# Side-chain changes in a nanobody against a fimbrial regulatory protein

The site on the plasmid-encoded fimbriae regulatory protein of Enterobacteriaceae poses a mixed chemical problem. A binder must cover small and nonpolar residues on helices while satisfying nearby polar side chains and exposed backbone. All binding outcomes here are computed from predicted structures, and nothing is measured.

Target: MSNDACDKILSFMQSQANGRINIPVRTRSIADAAGLIIYQARAYLVTLEGAGVVEKMNAGKGVSGRWRLV

Starting nanobody: EVQVVESGGGLVQPGGSLRLSCAASGFSFENENILVGWYRQAPGNQHERVAIITYNGVTDYPDSVKGRFTISRDNAKNTGYLQMNSLKSEDTAVYYCAAYDASDGGKSYWGQGTQVTVSS

Here is the predicted structure of the unmutated complex.
Amino acid sequence: MSNDACDKILSFMQSQANGRINIPVRTRSIADAAGLIIYQARAYLVTLEGAGVVEKMNAGKGVSGRWRLV
Amino acid sequence: EVQVVESGGGLVQPGGSLRLSCAASGFSFENENILVGWYRQAPGNQHERVAIITYNGVTDYPDSVKGRFTISRDNAKNTGYLQMNSLKSEDTAVYYCAAYDASDGGKSYWGQGTQVTVSS
């Protein structure tokens, strides 16, 4: 059992930013890549946002958030 | 008491190098949820992130320092490091170490800063 969620999330998001276009990634996609349920992934993403590593995009009503590297 | 303390700042000529250290006490870097980051602030500016490192060594840098700065951490020693090479006058700032606990609502711990001055 590994508690390496931040490693997996950051690595996944870096792989998605390849090619210079920083397309926002859905929370569900990040959770799936990191082996997390959506609630867990969101908690780690909030921490990464506070650290200035990611930013949240289009957190509109009833729409899953998307995230991208800053 | 929970704290981080920076050291290693100083005066250096352009093109020179410095190594900063970040010593943590009151909590452990052996915690997989701890992120370590380095930030800088020049007078009149907001904090700028210059490096972040995860527990297992995944890093991220802004373009302004990529290739010149290297963050690392020694979890057993509760210490983070920032190696700064090819320093430029625009790198002059107070450098802060911050640790973020992802498991505790994103709680963060900041040091008091160490001055880095790059001047000919």
């Amino acid at each position: 059992m590994s508690n390496d969620a931040c490693d997996k999330i950051l690595s996944f998001m870096q792989s998605q930013a390849n090619g210079r276009i920083n397309i926002p990634v859905r929370t569900r996609s990040i959770a799936d890549a990191a082996g997390l349920i959506i609630y867990q992934a969101r908690a780690y993403l909030v921490t990464l946002e506070g650290a200035g590593v990611v930013e949240k995009m289009n957190a509109g009503k009833g729409v899953s958030g998307r995230w991208r590297l800053v | 008491e929970v704290q981080v303390v920076e050291s290693g700042g100083g005066l250096v000529q352009p093109g020179g190098s410095l190594r900063l250290s970040c010593a943590a006490s009151g909590f452990s870097f052996e915690n997989e949820n701890i992120l370590v980051g380095w930030y800088r602030q020049a007078p009149g500016n907001q904090h700028e992130r210059v490096a972040i490192i995860t527990y297992n060594g995944v890093t991220d840098y802004p373009d302004s320092v990529k290739g010149r700065f290297t963050i690392s951490r020694d979890n057993a020693k509760n210490t983070g490091y920032l190696q700064m090479n090819s320093l430029k006058s625009e790198d002059t700032a107070v450098y802060y170490c911050a640790a973020y606990d992802a498991s505790d609502g994103g709680k963060s711990y900041w040091g008091q800063g160490t001055q880095v001055t790059v001047s000919s």

Numbering is sequential along each chain. Each round modifies the baseline, meaning the best design so far.

## Round 1: E32->Q, N33->V, T59->S

In CDR1, binder E32 hydrogen-bonds to the backbone of target N3, and N33 grazes target Y44. In CDR2, the T59 backbone bonds to target Q14. Grafting these changes onto the baseline loosens its predicted grip. No reliable pose emerges to show which is responsible.

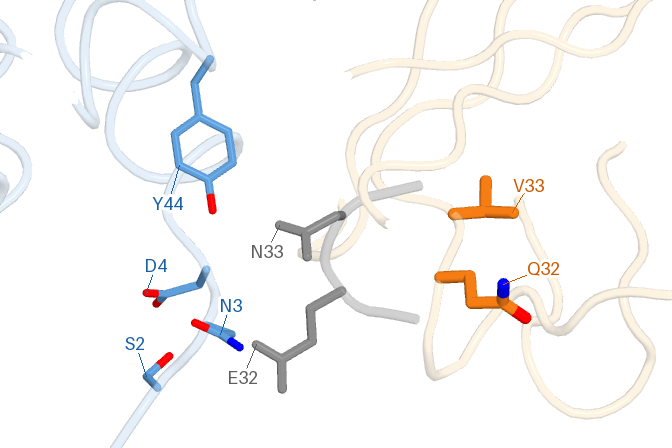
E32->Q and N33->V overlaid on the baseline pose, with old side chains gray, new ones orange, and target S2, N3, D4 and Y44 blue. In every panel, a dashed line is a polar contact in that particular model; some don't hold up in repeat predictions, and the text doesn't count them.

## Round 2: Y55->R, V58->S, Y100->W

Binder Y55 brushes target D7, V58 rests against target D7 and L10, and Y100 in CDR3 covers target G50 and A51. Versus the baseline, the variant is predicted to bind worse. Its placement is uncertain, though lost nonpolar contact at 58 or excess bulk at 100 could contribute.

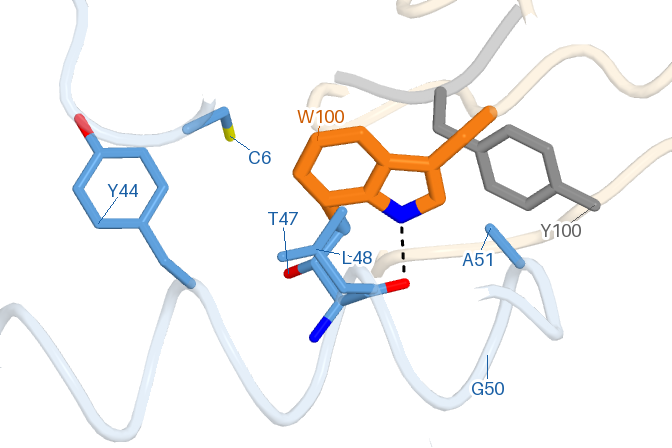
Y100->W with target T47, G50 and A51.

## Round 3: E32->P

Proline replaces the binder glutamate that bonds to the backbone of target N3. One would expect this variant to bind more weakly than the baseline. Losing that bond may matter in this background, but the pose is too uncertain to tell.

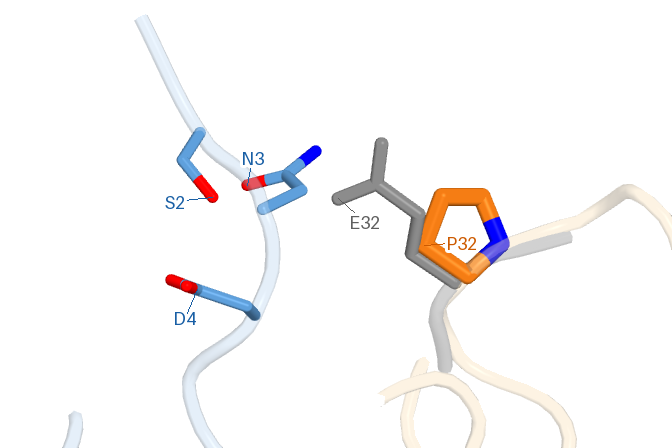
E32->P overlaid on the baseline pose, near target S2, N3 and D4.

## Round 4: L35->V

Binder L35 in CDR1 lies against target C6. With valine, predicted affinity is compromised. No dependable pose results, but the shorter side chain may fail to reach the cysteine.

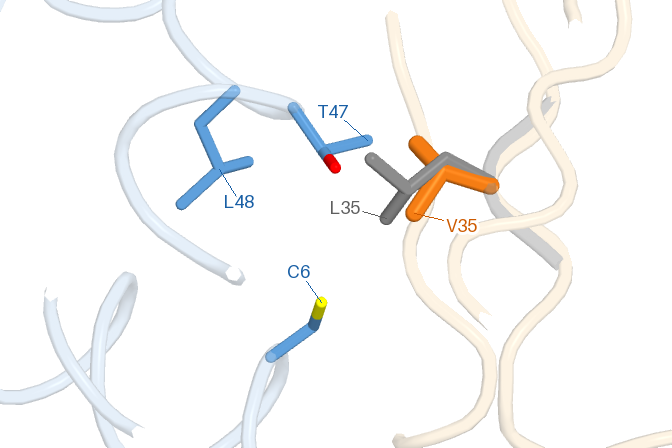
L35->V overlaid on the baseline pose, near target C6, T47 and L48.

## Round 5: I52->T, N56->P, V58->L

In CDR2, binder I52 touches target V53, N56 hydrogen-bonds to target D7, and V58 meets target D7 and L10. Together the changes make modelled binding weaker. The geometry is unresolved, and proline's inability to donate a hydrogen bond is only one possible cause.

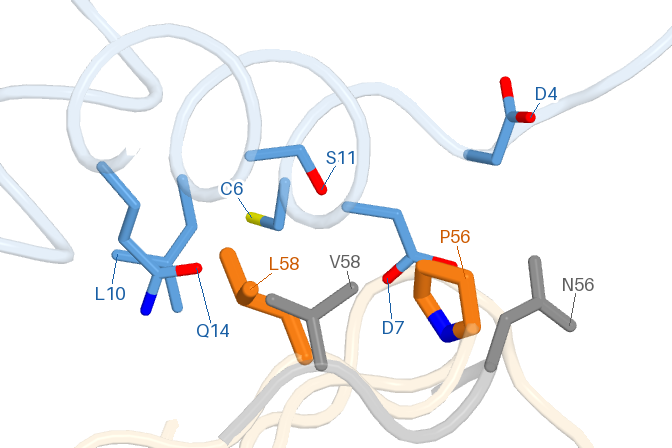
V58->L and N56->P overlaid on the baseline pose, near target D7 and L10.

## Round 6: G105->P

Binder G105 in CDR3 has no consistent target contact. Proline is predicted to make the nanobody bind better, and this variant becomes the baseline. P105 sits against target A43 and V46. Its ring probably supplies nonpolar surface for this helical patch and may also stiffen the loop.

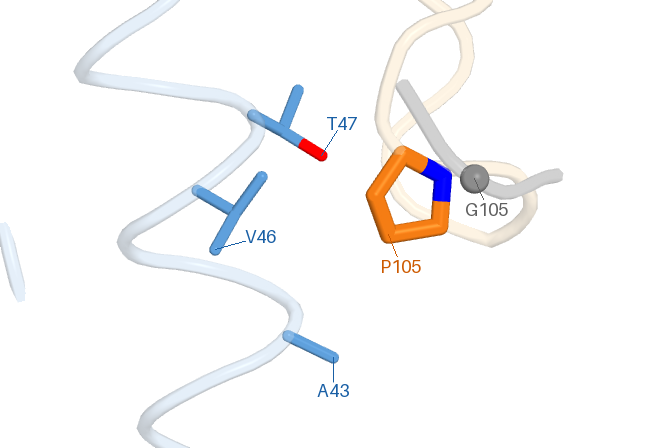
G105->P with target A43, V46 and T47.

## Round 7: E32->P

In the new baseline, binder E32 only skims target S2 and N3. Introducing proline leaves the predicted grip about the same, and the change is not kept. P32 contacts target N3, and binder N56 gains a backbone hydrogen bond to target D7. Unlike in round 3, the glutamate has no bond to lose, which may explain the different outcome.

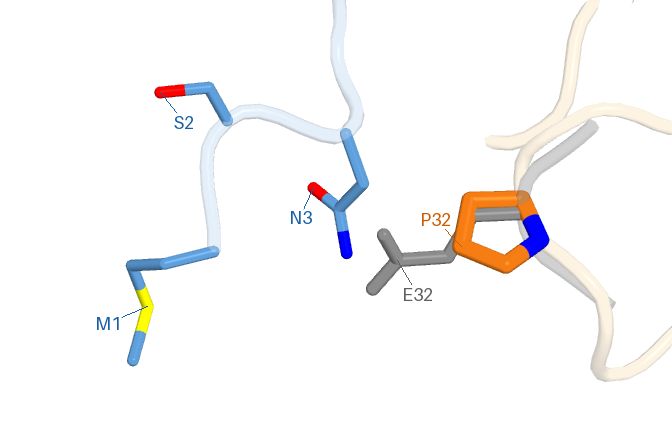
E32->P with target M1, S2 and N3.

## Round 8: L35->F, I52->E, V58->L

Binder L35 touches target C6, I52 touches target V53, and V58 touches target D7 and L10. Versus the baseline, this combination is computed to bind far worse, with no trustworthy pose. Placing a charge against valine is plausibly costly, but that change is not isolated.

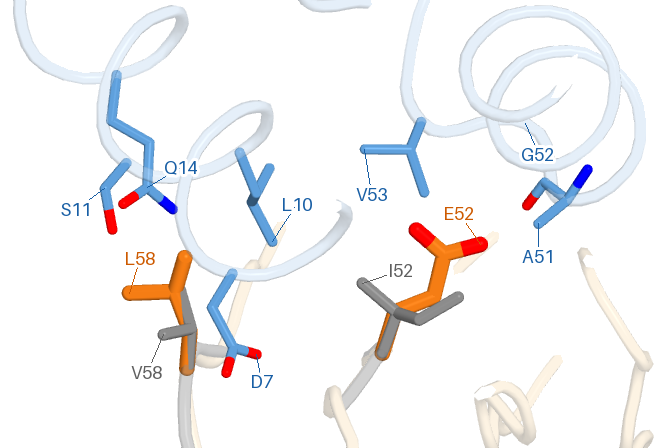
V58->L and I52->E overlaid on the baseline pose, near target D7, L10 and V53.

## Round 9: T54->H

Binder T54 in CDR2 nestles against target C6 and D7, hydrogen-bonding to the latter. One would expect the histidine variant to bind far more weakly than the baseline. It cannot be placed reliably. The ring may be too large for a space that suits threonine's compact hydroxyl side chain.

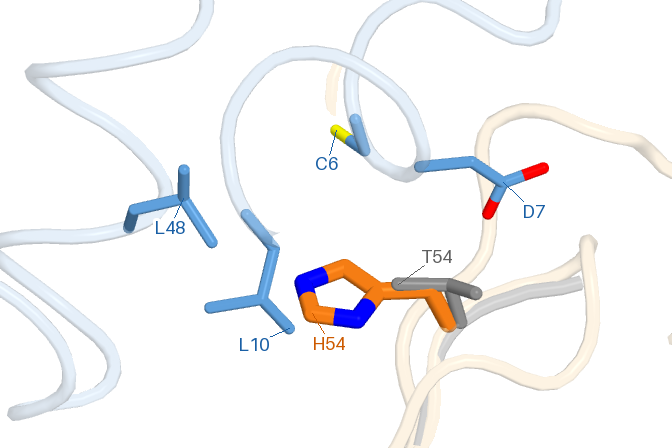
T54->H overlaid on the baseline pose, near target C6, D7 and L10.

## Round 10: Y100->T

Binder Y100 lies across target G50 and A51. Predicted affinity falls with threonine. The pose is unsettled, but a short side chain probably cannot cover these small residues as a ring does.

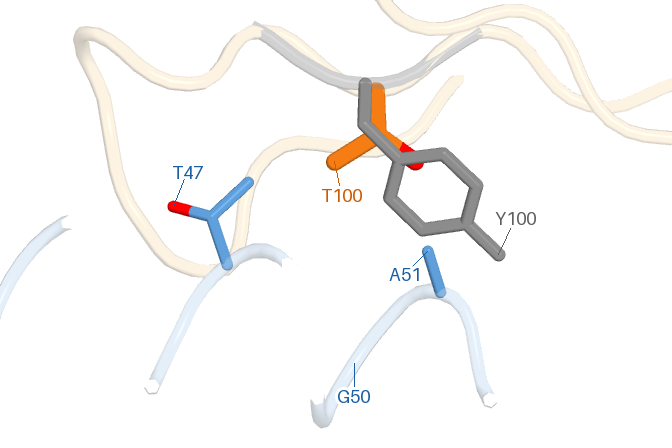
Y100->T with target T47, G50 and A51.

## Round 11: L35->I, N56->T, Y100->N

Binder L35 meets target C6, N56 bonds to target D7, and Y100 covers target G50 and A51. The changes make predicted binding much weaker, leaving no credible pose. Rounds 4 and 10 suggest that positions 35 and 100 could both contribute.

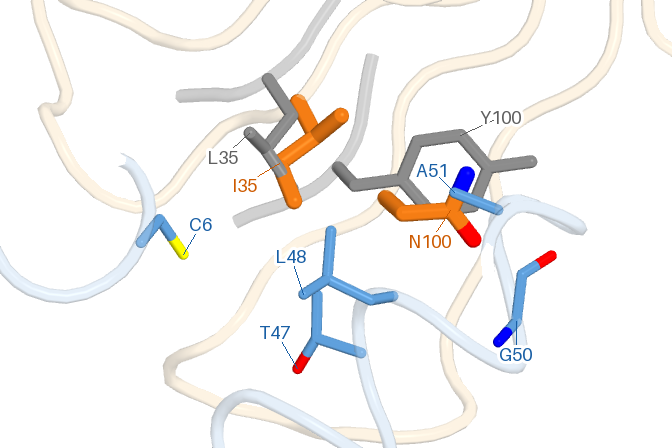
L35->I and Y100->N with target C6, G50 and A51.

## Round 12: Y100->K

Lysine replaces the binder ring over target G50 and A51. The nanobody is predicted to bind worse. K100 still reaches both residues and binder R49 gains contact with target G52, but binder P105 loses target A43. A flexible, charged chain seems a poorer cover for this patch than a flat ring.

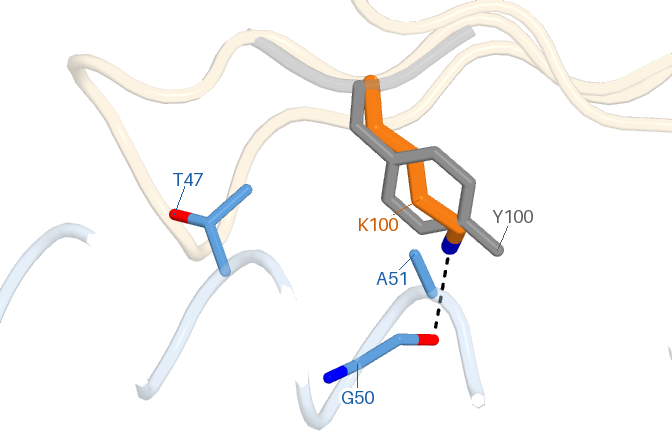
Y100->K with target T47, G50 and A51.

## Round 13: E32->Q, N56->Y, V58->A

Binder E32 grazes target S2 and N3, N56 bonds to target D7, and V58 contacts target D7 and L10. Grafting in the changes loosens the modelled grip.

Binder Q32 now touches target N3, while Y56 lies against target N3 and D4 and bonds to the N3 backbone. Binder A58 bonds through its backbone to target D7 but misses L10. Elsewhere, binder N33 bonds to target Y44, L35 reaches target L48, and T54 loses its packing against target D7. The new contacts apparently do not repay the losses around target D7 and L10.

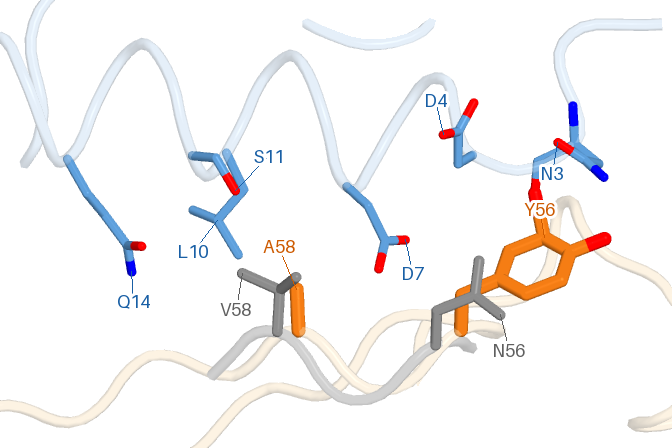
N56->Y and V58->A with target N3, D4, D7 and L10.

## Round 14: D60->K

Binder D60 in CDR2 touches target L10 and hydrogen-bonds to target Q14. Versus the baseline, the charge reversal is predicted to bind worse. K60 instead meets target L69 and bonds to the backbone of target V70. Binder R49 also bonds there, giving up target V53. The original contacts appear to be worth more than these replacements.

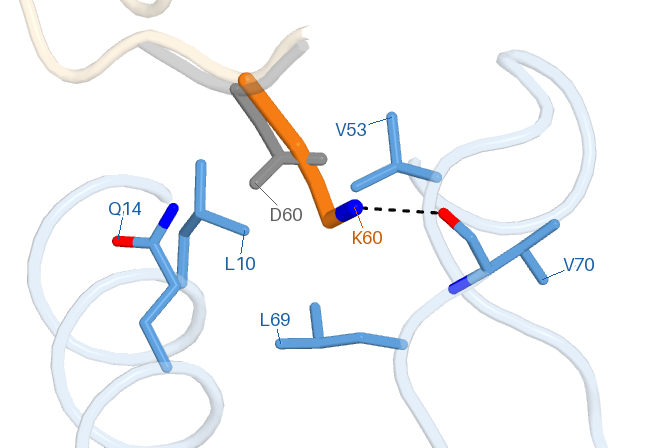
D60->K with target L10, Q14, L69 and V70.

## Round 15: E32->P, N56->S, Y100->F

Binder E32 skims target S2 and N3, N56 bonds to target D7, and Y100 covers target G50 and A51. One would expect this variant to bind more tightly, and all three changes enter the baseline.

P32 touches target N3, S56 keeps the bond to target D7, and F100 keeps the tyrosine's contacts, suggesting that the ring's hydroxyl is dispensable. Proline alone is about neutral in round 7, so the gain may come from the other changes or from the combination.

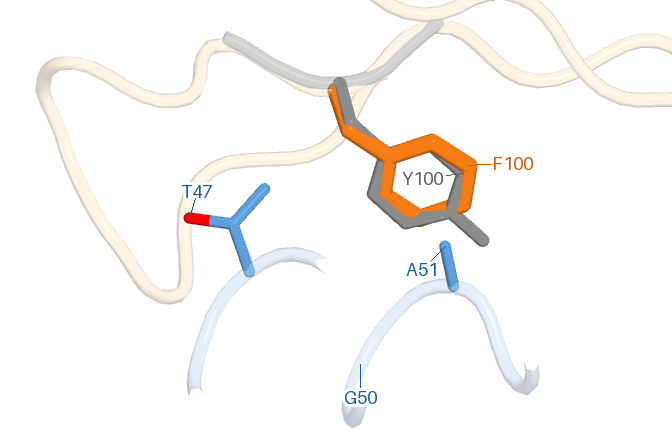
Y100->F with target T47, G50 and A51.

## Round 16: A102->L

Binder A102 in CDR3 contacts target Y44 and T47. With leucine, predicted affinity improves, and the change is kept. L102 retains both contacts and extends to target C6. Binder L35 and T54 lose contact with that cysteine, and binder D60 leaves target L10. Leucine probably fills nonpolar space that alanine leaves open, outweighing those losses.

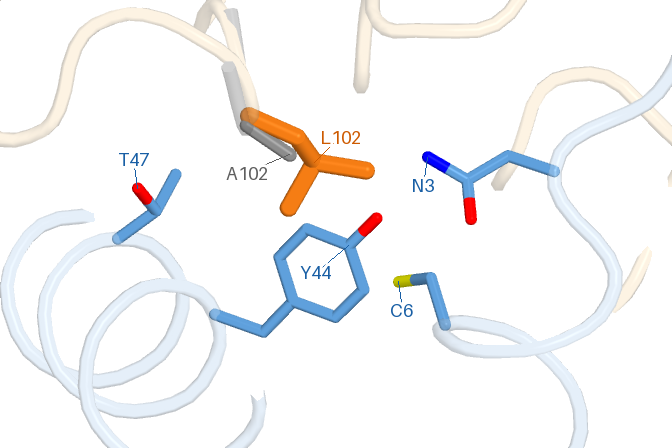
A102->L with target C6, Y44 and T47.

## What the predictions favor

The best design in the series carries E32->P, N56->S, Y100->F, A102->L and G105->P. Its predicted binding is far better than that of the starting nanobody, although the modelled interface is only moderately certain.

Final nanobody: EVQVVESGGGLVQPGGSLRLSCAASGFSFENPNILVGWYRQAPGNQHERVAIITYSGVTDYPDSVKGRFTISRDNAKNTGYLQMNSLKSEDTAVYYCAAFDLSDPGKSYWGQGTQVTVSS

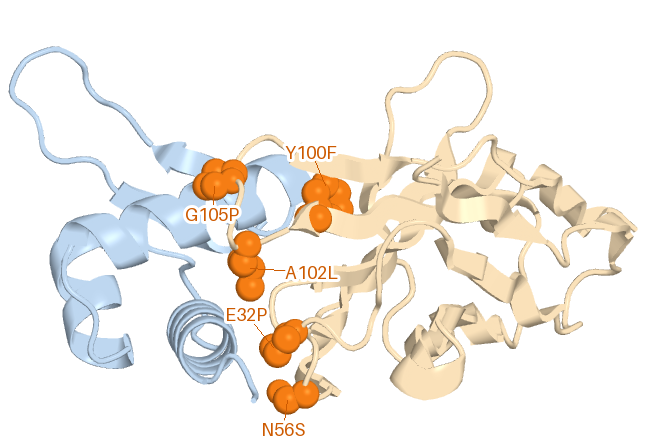
The final complex, with the target pale blue, the binder pale orange and the changed side chains as orange spheres.

In CDR3, the predictions favor nonpolar side chains: an aromatic ring at 100 over target G50 and A51, leucine at 102 against target C6, Y44 and T47, and proline at 105 against target A43 and V46.

In CDR2, they favor compact hydrogen-bond donors at 54 and 56 for target D7, and aspartate at 60 for target Q14. Nonpolar binder I52 and V58 cover target V53 and L10, respectively, though neither is varied alone. Framework residues Y39 and R49, never varied, bond to the backbone of target A51 and G52.

The predictions disfavor a bulky histidine at binder position 54, lysine at 60, and a short or charged side chain at 100. They also disfavor shortening binder L35, at least while it touches target C6.